Side-chain substitutions in an antibody against an Aspergillus cyanovirin-N domain protein

The target was a cyanovirin-N domain-containing protein from Aspergillus.

Target sequence: MSFQNSACNIYLDSDPGDTDRKTSLQATCNNDQGTGMTSQIKLDEALGNQDGRFSWNGQNFSNTARNVRLGMEGQREPVLHAELQDNSGEYRESEARLGEHVGNIDGQLRWNS

Starting antibody Fv: VH: QVQLQESGAELVRPGASVKLSCKASGYTFTSHQMNWVKQRPGQGLEWIGNILIVFDRRNYNQKFKDKATLTVDKSSNTAYIQLSSPTSEDSAVYYCTRFDVHTAYWGQGTTLTVSA VL: DIQLTQSPALMSASPGEKVTMTCSASSSVYGLYWYQQKPRSSPKPWIYLISNLASGVPARFSGSGSGTSYSLTISSMEAEDAATYYCQQNGGPPVTFGGGTKLELK

Predicted complex (target, then binder):
């Protein structure tokens, strides 16, 4: 269930320059009562890097990424962009569409099952 | 009932640090963010920054990064803005506000006057 | 950062007139909001997520737009509608506001 249609203040919390990098998606999400709740989800729990491309059901893409940022394509499609290191050590531009995999359940960002 | 009660008007001399407060009630303080907005007389609204309280994360408008420090006291459900080295340009009404997806809650505003 | 430009900065309308004011964004926005502010008062939520009326807002108000171009319309001006209106984007930090449109009763 796509989260972006019931949320605002959507952004990434990425910690560049640390050896233990983490990227989280943060948002204000409406709960079932219409109240905006602060929530986050750790993208490294479900996204990895396979040969310079985002890999869903992977892990820890942040450790081999740089220039991680969020774009909102069209009016409402959240797309994660990063340069990911491939098997030869070169960085390749890659993207992942978050709305297909992240939902809002009662004011909390959750992975879609 | 969500309420944001701000501290009273302040008159300070240039350079004297000042700390304004915003006491929240009627909701779970830590589950939400708190924002601060500046409005100079006859001027528009400028976002200063916010705190995502549960995550202890602050976001600042770059213009105010060296001017404002945002803090909270979770035990008293109170948010603070501290303004360093105030000048006459800092004379304004300061609002605390919570932005929800379908609405927003605003304090009544605190007028800060920095004497010349 | 997304800059919001409101037009006009100042306008007048007689009772019964249709009023339209605009908010232009420097790039596409998602969370576009409108606030009404009267003198010596805090801004009040007016329109949320482009086109939805906040609680208590009269049905003569509407919001529209997409991409970088948005508007607030009053179908028939009433004296109580005289105020300053601000657009806001809150799709992500930094949060930004337009410069405001002051609407006066003619």
């Amino acid at each position: 269930m796509s989260f972006q249609n019931s949320a605002c203040n959507i952004y990434l919390d990425s910690d560049p320059g640390d050896t233990d990098r983490k990227t989280s998606l943060q948002a204000t999400c409406n709960n079932d009562q219409g109240t905006g709740m602060t929530s986050q989800i750790k993208l490294d729990e479900a996204l990895g890097n396979q040969d310079g491309r985002f890999s869903w059901n992977g892990q820890n893409f942040s450790n081999t990424a740089r220039n991680v940022r969020l774009g909102m394509e069209g009016q409402r499609e959240p797309v994660l962009h990063a340069e990911l290191q491939d098997n030869s050590g070169e960085y390749r531009e890659s993207e992942a569409r978050l709305g297909e995999h992240v939902g809002n359940i009662d004011g909390q960002l959750r992975w879609n099952s | 009932q969500v309420q944001l009660q701000e501290s009273g008007a302040e008159l300070v001399r240039p350079g004297a640090s000042v700390k304004l407060s915003c006491k929240a009630s009627g909701y779970t303080f830590t589950s939400h963010q708190m924002n601060w907005v500046k409005q100079r007389p006859g001027q528009g609204l400028e976002w200063i920054g916010n705190i995502l309280i549960v995550f202890d994360r602050r976001n600042y408008n770059q213009k105010f990064k060296d001017k404002a420090t945002l803090t909270v006291d979770k035990s008293s459900n109170t948010a603070y803005i501290q303004l360093s080295s105030p000048t006459s340009e800092d004379s304004a009404v300061y609002y605390c506000t919570r932005f929800d997806v379908h609405t927003a809650y605003w304090g009544q505003g605190t007028t800060l006057t920095v004497s010349a | 950062d997304i800059q919001l430009t409101q037009s006009p900065a100042l306008m007048s309308a007689s009772p019964g007139e249709k009023v339209t004011m605009t908010c232009s964004a420097s790039s596409s926005v998602y969370g576009l909001y409108w606030y009404q502010q009267k003198p010596r008062s805090s801004p009040k939520p007016w329109i949320y997520l482009i086109s939805n009326l906040a609680s208590g807002v009269p049905a003569r108000f509407s919001g529209s737009g997409s991409g970088t171009s948005y508007s607030l319309t009053i179908s028939s001006m009433e004296a109580e509608d005289a105020a300053t209106y601000y657009c806001q984007q809150n799709g992500g930090p930094p949060v930004t506001f337009g410069g405001g449109t002051k609407l006066e009763l003619k």

All structures and binding outcomes described here were computed rather than measured.

The first candidate carried L:Pro94Arg and was predicted to bind better. (H: and L: mark the antibody's heavy and light chains, target residues have no prefix, and each chain is numbered sequentially.) Neither side chain at this CDR-L3 position made steady contact with the target, so the benefit was probably indirect. Elsewhere, H:Ser31 gained packing against Met37, H:Leu52 against Gln26 and H:Arg57 against Pro16, while H:Asp100 lost its packing against Gly36 and L:Tyr30 against Gln4. This became the working design.

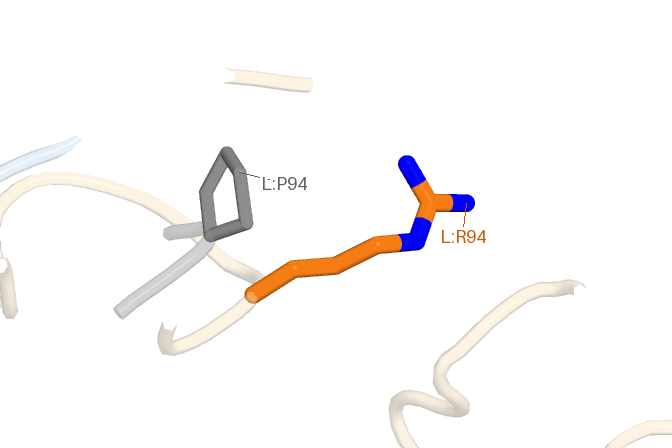
L:Pro94Arg has no target residue near enough to draw; close-ups show the old side chain in gray, the new in orange and target residues in blue. Only one of the repeated predictions is pictured each time, with dashes for its possible hydrogen bonds; the text follows the consensus of the predictions, so the two can differ.

Carrying H:Arg98Ala, the antibody was predicted to bind far worse than the working design. The arginine, at the base of CDR-H3, had only grazed Thr35, yet without it the complex could not be modelled reliably. So slight a contact did not explain the loss; the arginine may have supported the loop's shape.

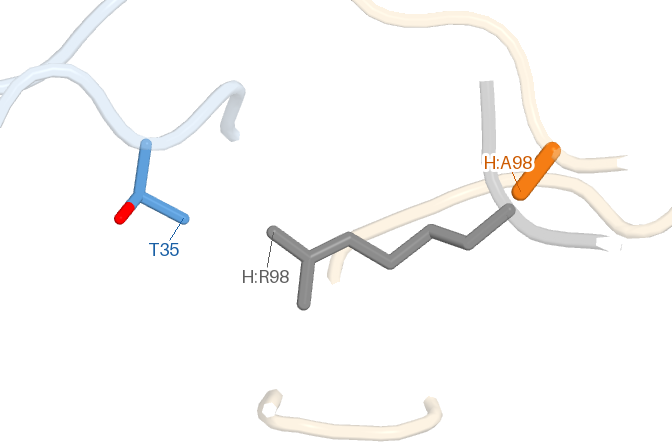
H:Arg98Ala is shown with target Thr35.

Predicted binding after L:Gly92Arg fell sharply. This CDR-L3 glycine had hydrogen-bonded to Asn9 through its backbone, and the variant found no dependable placement. Glycine fits tight spaces and allows unusual backbone angles, either of which may have mattered.

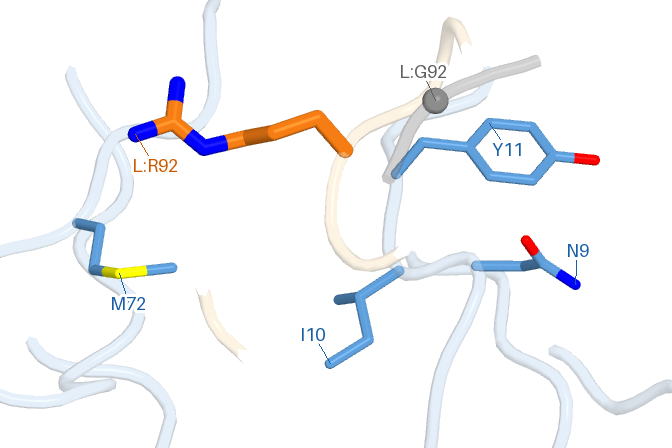
L:Gly92Arg is shown with target Asn9, Ile10, Tyr11 and Met72.

For H:Val101Trp, the prediction was much weaker binding. The CDR-H3 valine had nestled among Ser6, Ala7, Cys8, Thr28 and Asn30. No trustworthy complex emerged with tryptophan, whose indole was probably too large for that space.

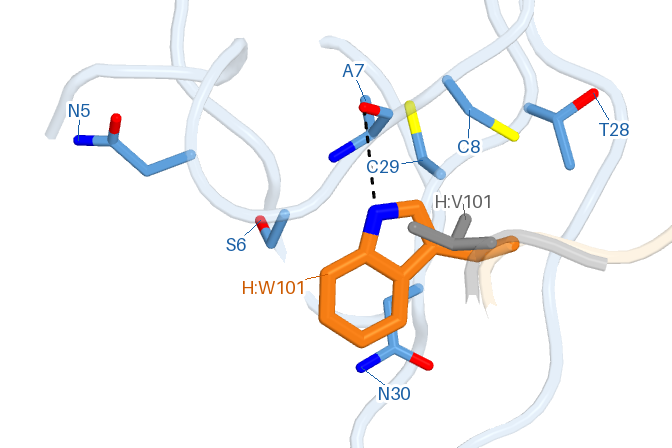
H:Val101Trp is shown with target Asn5 to Cys8 and Thr28 to Asn30.

With H:Asn59Arg, the antibody was expected to bind about as well as the working design, which was kept. In CDR-H2, asparagine had brushed Tyr11, and arginine also reached Asp13 without forming a salt bridge. H:Asp100 regained packing against Gly36, but H:Gln33 lost its hydrogen bond to Asn9.

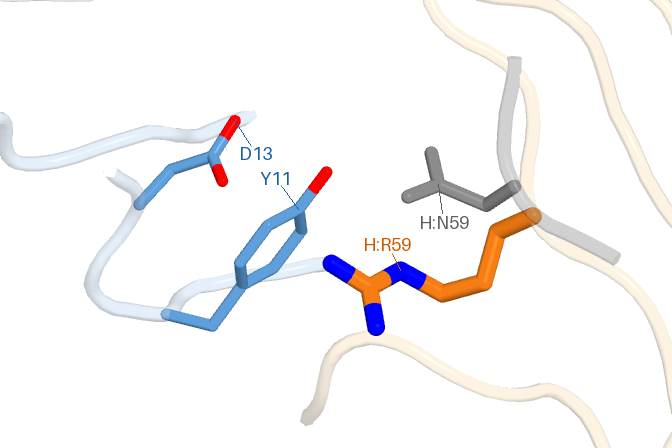
H:Asn59Arg is shown with target Tyr11 and Asp13.

Computed binding after H:Val101Ile was greatly reduced. Valine's fit between Ser6, Ala7 and Cys8 and the strand bearing Thr28 and Asn30 gave way to an uncertain placement. Isoleucine adds just one carbon, so this result and the tryptophan together suggested a site with no room to spare.

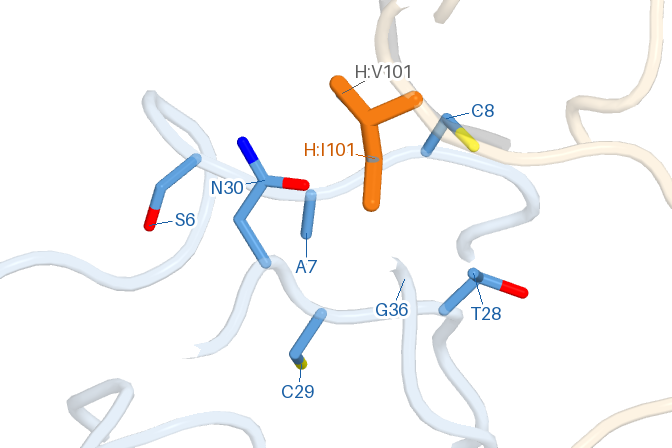
H:Val101Ile is shown with target Ser6 to Cys8, Thr28 to Asn30, and Gly36.

Next came H:Asp100Tyr, predicted to weaken binding severely. The CDR-H3 aspartate had hydrogen-bonded to the backbone of Gly36, and the variant gave no reliable complex. A short carboxylate suits a backbone amide, and a long aromatic side chain probably could not reproduce that geometry.

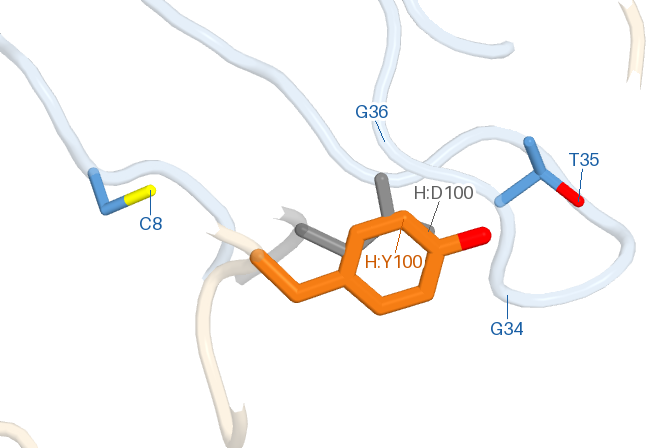
H:Asp100Tyr is shown with target Cys8, Gly34, Thr35 and Gly36.

Carrying L:Ile50Val, the antibody was essentially unchanged in predicted binding. Neither residue at this CDR-L2 position engaged the target steadily, so trimming a carbon had little to act on. The substitution was not kept.

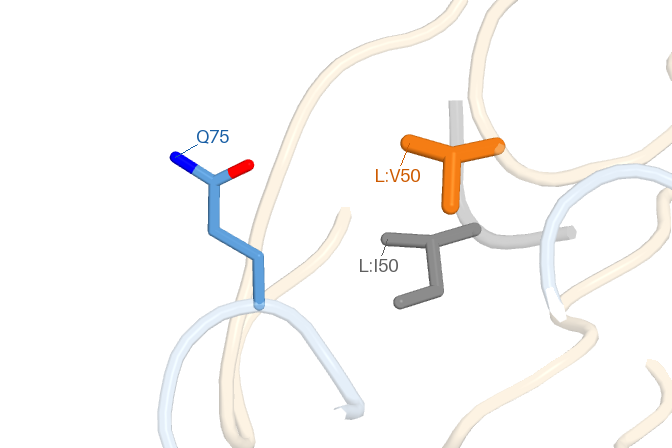
L:Ile50Val is shown with target Gln75.

Modelled binding after H:Phe55Trp was reduced. The CDR-H2 phenylalanine had lain across Thr38, Ser39 and Gln40, and tryptophan kept those contacts while adding Gln26. H:Val101 also gained Cys29, but the contacts of H:Val54 with Thr38, H:Arg57 with Pro16 and L:Gly92 with Asn9 were lost. The larger ring may have shifted the antibody at its neighbours' expense.

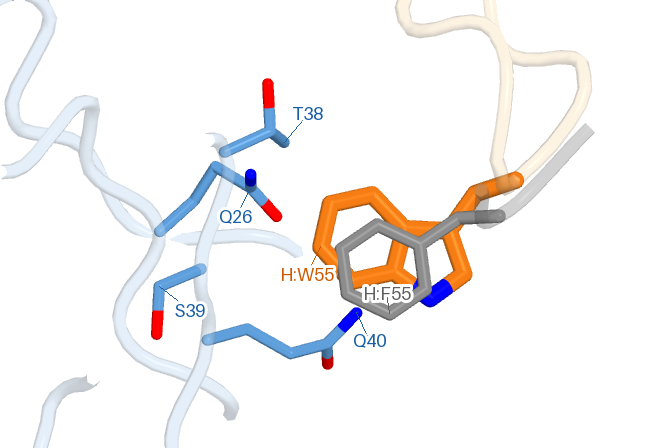
H:Phe55Trp is shown with target Gln26, Thr38, Ser39 and Gln40.

For L:Gly92Lys, the prediction was a large loss of binding. Where glycine's backbone had bonded to Asn9, lysine left no convincing bound structure. As with arginine, a long, positive side chain seemed a poor match for this part of CDR-L3.

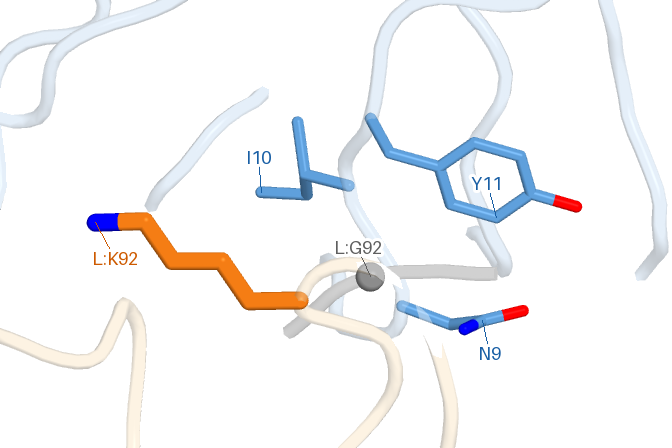
L:Gly92Lys, laid onto the earlier design's pose, is shown with target Asn9, Ile10 and Tyr11.

With L:Pro93Leu, the antibody was expected to bind far worse than the working design. The proline had rested against Tyr11, and the variant could not be placed with confidence. Proline both stiffens a loop and packs well against aromatic rings, and leucine's hydrophobicity was apparently no substitute.

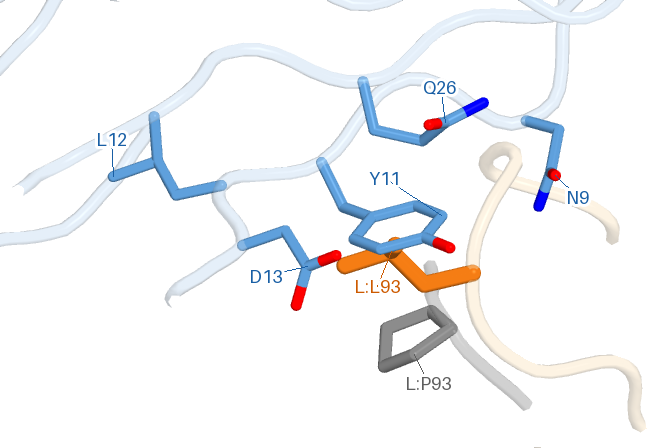
L:Pro93Leu is shown with target Asn9, Tyr11, Leu12, Asp13 and Gln26.

Predicted binding after L:Gly31Asp improved greatly. This CDR-L1 glycine had made no lasting contact, whereas aspartate formed a salt bridge with Arg76, hydrogen-bonded to the backbone of Asn9 and packed against Cys8. L:Asn90 also gained a backbone hydrogen bond to Asn9, though H:Val54 stopped packing against Thr38. The carboxylate likely suited a spot offering both a positive charge and a backbone donor. This became the working design, retaining L:Pro94Arg.

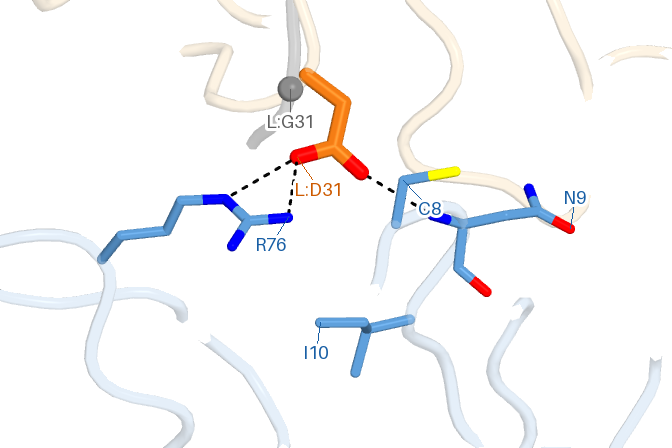
L:Gly31Asp is shown with target Cys8, Asn9, Ile10 and Arg76.

Next came H:His32Gln, predicted to reduce binding. Glutamine preserved this CDR-H1 residue's hydrogen bond to the Gly36 backbone but lost its packing against Met37. Although H:Val54 regained Thr38, the flat histidine ring seemed to offer something that hydrogen bonding alone could not replace.

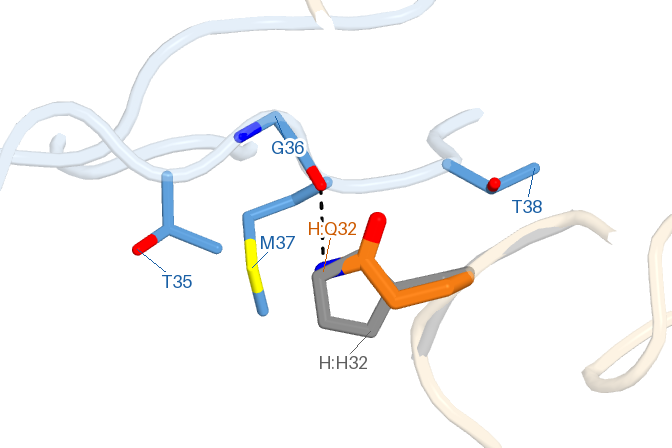
H:His32Gln is shown with target Thr35, Gly36, Met37 and Thr38.

Carrying L:Pro93Leu, now alongside L:Asp31, the antibody was predicted to bind worse than the working design. Leucine still packed against Tyr11, but L:Asp31 lost its Cys8 and Asn9 contacts, and L:Asn90 lost a backbone hydrogen bond to Asn9. New hydrogen bonds from H:Gln33 to Thr28 and L:Gly91 to Ile10, plus H:Asp100 packing against Gly36, apparently did not compensate.

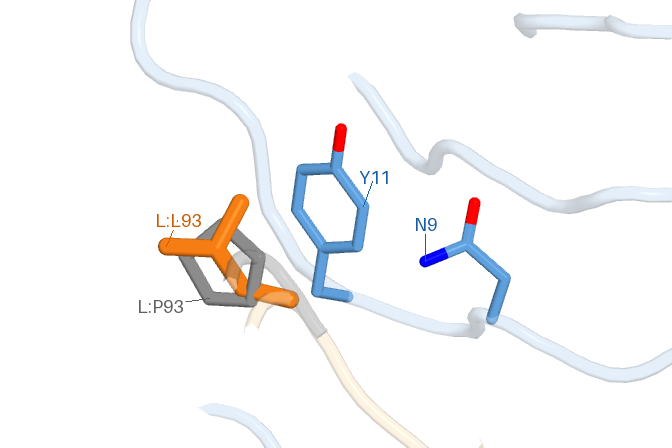
L:Pro93Leu is shown with target Asn9 and Tyr11.

Computed binding after L:Gly92Pro dropped steeply. Glycine by now only skimmed Asn9 and Tyr11, while proline made a backbone hydrogen bond to Asn9 and CDR-H3 gained packing against Gly36 and Cys29. These contacts did not explain the loss. Taken with arginine and lysine, the result pointed to a need for glycine's small size or backbone freedom.

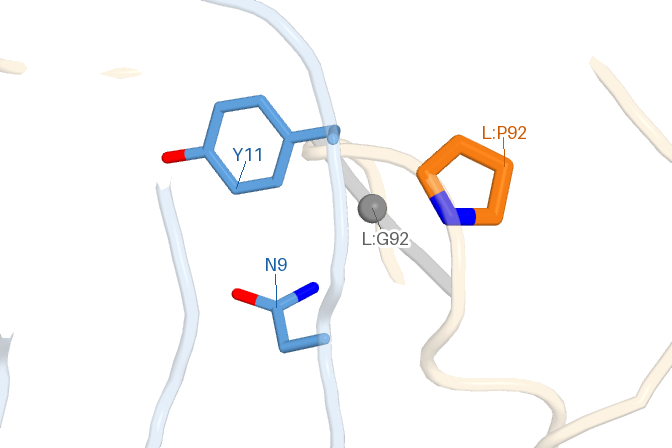
L:Gly92Pro is shown with target Asn9 and Tyr11.

For L:Pro93Arg, the prediction was little change in binding, and proline stayed. Arginine kept the Tyr11 packing and added a salt bridge with Asp13 and a hydrogen bond to the Leu12 backbone, while the heavy chain gained contacts with Thr28, Tyr11 and Gly36. However, L:Asp31 and L:Asn90 lost the same contacts as with leucine, so the gains may merely have offset the cost of removing proline.

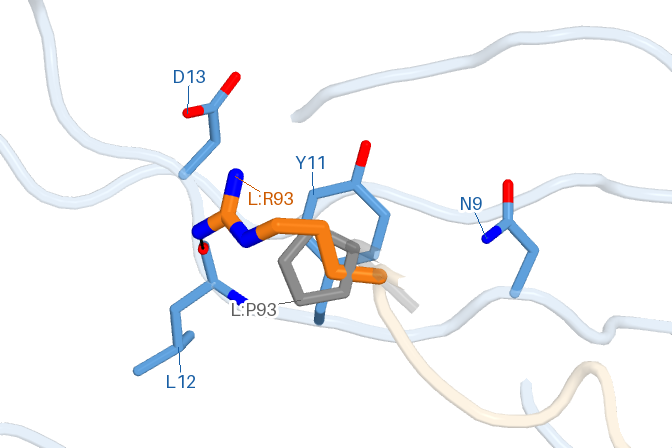
L:Pro93Arg is shown with target Asn9, Tyr11, Leu12 and Asp13.

With H:Leu52Asn, the antibody was expected to roughly match the working design, which again stayed. This CDR-H2 position traded packing against Thr38 for a hydrogen bond to Gln26. H:Val54 picked up Thr38 and H:Arg57 formed a salt bridge with Asp15, while H:Ser31 lost Met37, in what looked like an even exchange.

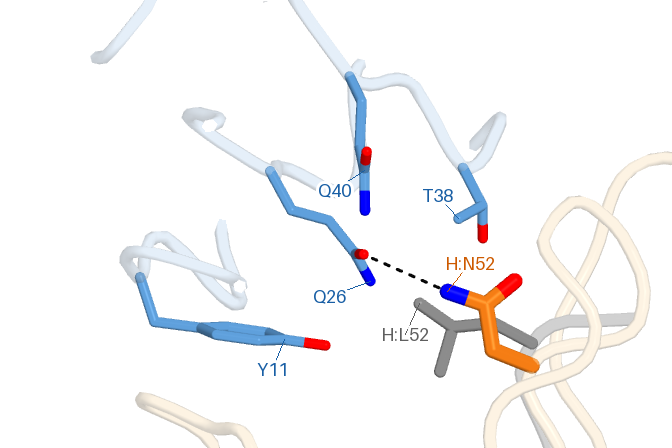
H:Leu52Asn is shown with target Tyr11, Gln26, Thr38 and Gln40.

Modelled binding after H:Asn59Asp was reduced. Both residues only grazed Tyr11, and L:Tyr30 gained a hydrogen bond to the Gly74 backbone, so the contacts offered no clear cause. Repulsion from nearby Asp13 was one possibility, consistent with arginine being tolerated here.

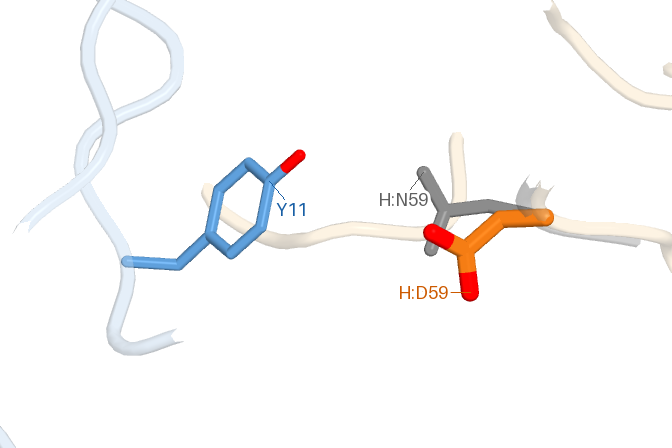
H:Asn59Asp is shown with target Tyr11.

The best design overall combined L:Pro94Arg and L:Gly31Asp. It was predicted to bind far better than the starting antibody, with a confidently modelled interface.

Final sequence: VH: QVQLQESGAELVRPGASVKLSCKASGYTFTSHQMNWVKQRPGQGLEWIGNILIVFDRRNYNQKFKDKATLTVDKSSNTAYIQLSSPTSEDSAVYYCTRFDVHTAYWGQGTTLTVSA VL: DIQLTQSPALMSASPGEKVTMTCSASSSVYDLYWYQQKPRSSPKPWIYLISNLASGVPARFSGSGSGTSYSLTISSMEAEDAATYYCQQNGGPRVTFGGGTKLELK

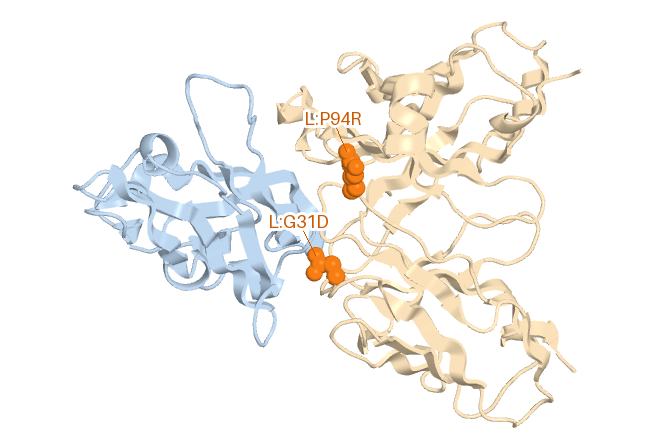
The whole final complex is shown with the target in pale blue, the antibody in pale orange, and L:Asp31 and L:Arg94 as orange spheres.

The predictions favored a binder that held both the Ala7 to Asp13 stretch and the Gly36 to Gln40 strand. Along the first, they favored an aspartate at L:31 linking Asn9 and Arg76, supported by L:Asn90, with a glycine at L:92, a proline at L:93 against Tyr11, and a compact valine at H:101 between Ala7, Cys8, Thr28 and Asn30. Along the second, they favored a short acid at H:100, a histidine at H:32 that both bonded and packed, and phenylalanine over tryptophan at H:55. Backbone bonds from H:Ser31 and H:Gln33 to Thr38, the H:Arg57 salt bridge to Asp13, H:His102 at Asn30 and L:Tyr30 against Met72 and Arg76 also formed part of the modelled interface, though these residues were never varied.

Arginine was preferred at H:98 and L:94 despite little or no target contact, while H:52 accepted either leucine or asparagine. The changes to avoid, by these predictions, were extra bulk at H:100 or H:101, replacing L:Gly92, leucine at L:93 and a negative charge at H:59. The largest predicted gain came from giving an unused position a short side chain that complemented a nearby target charge.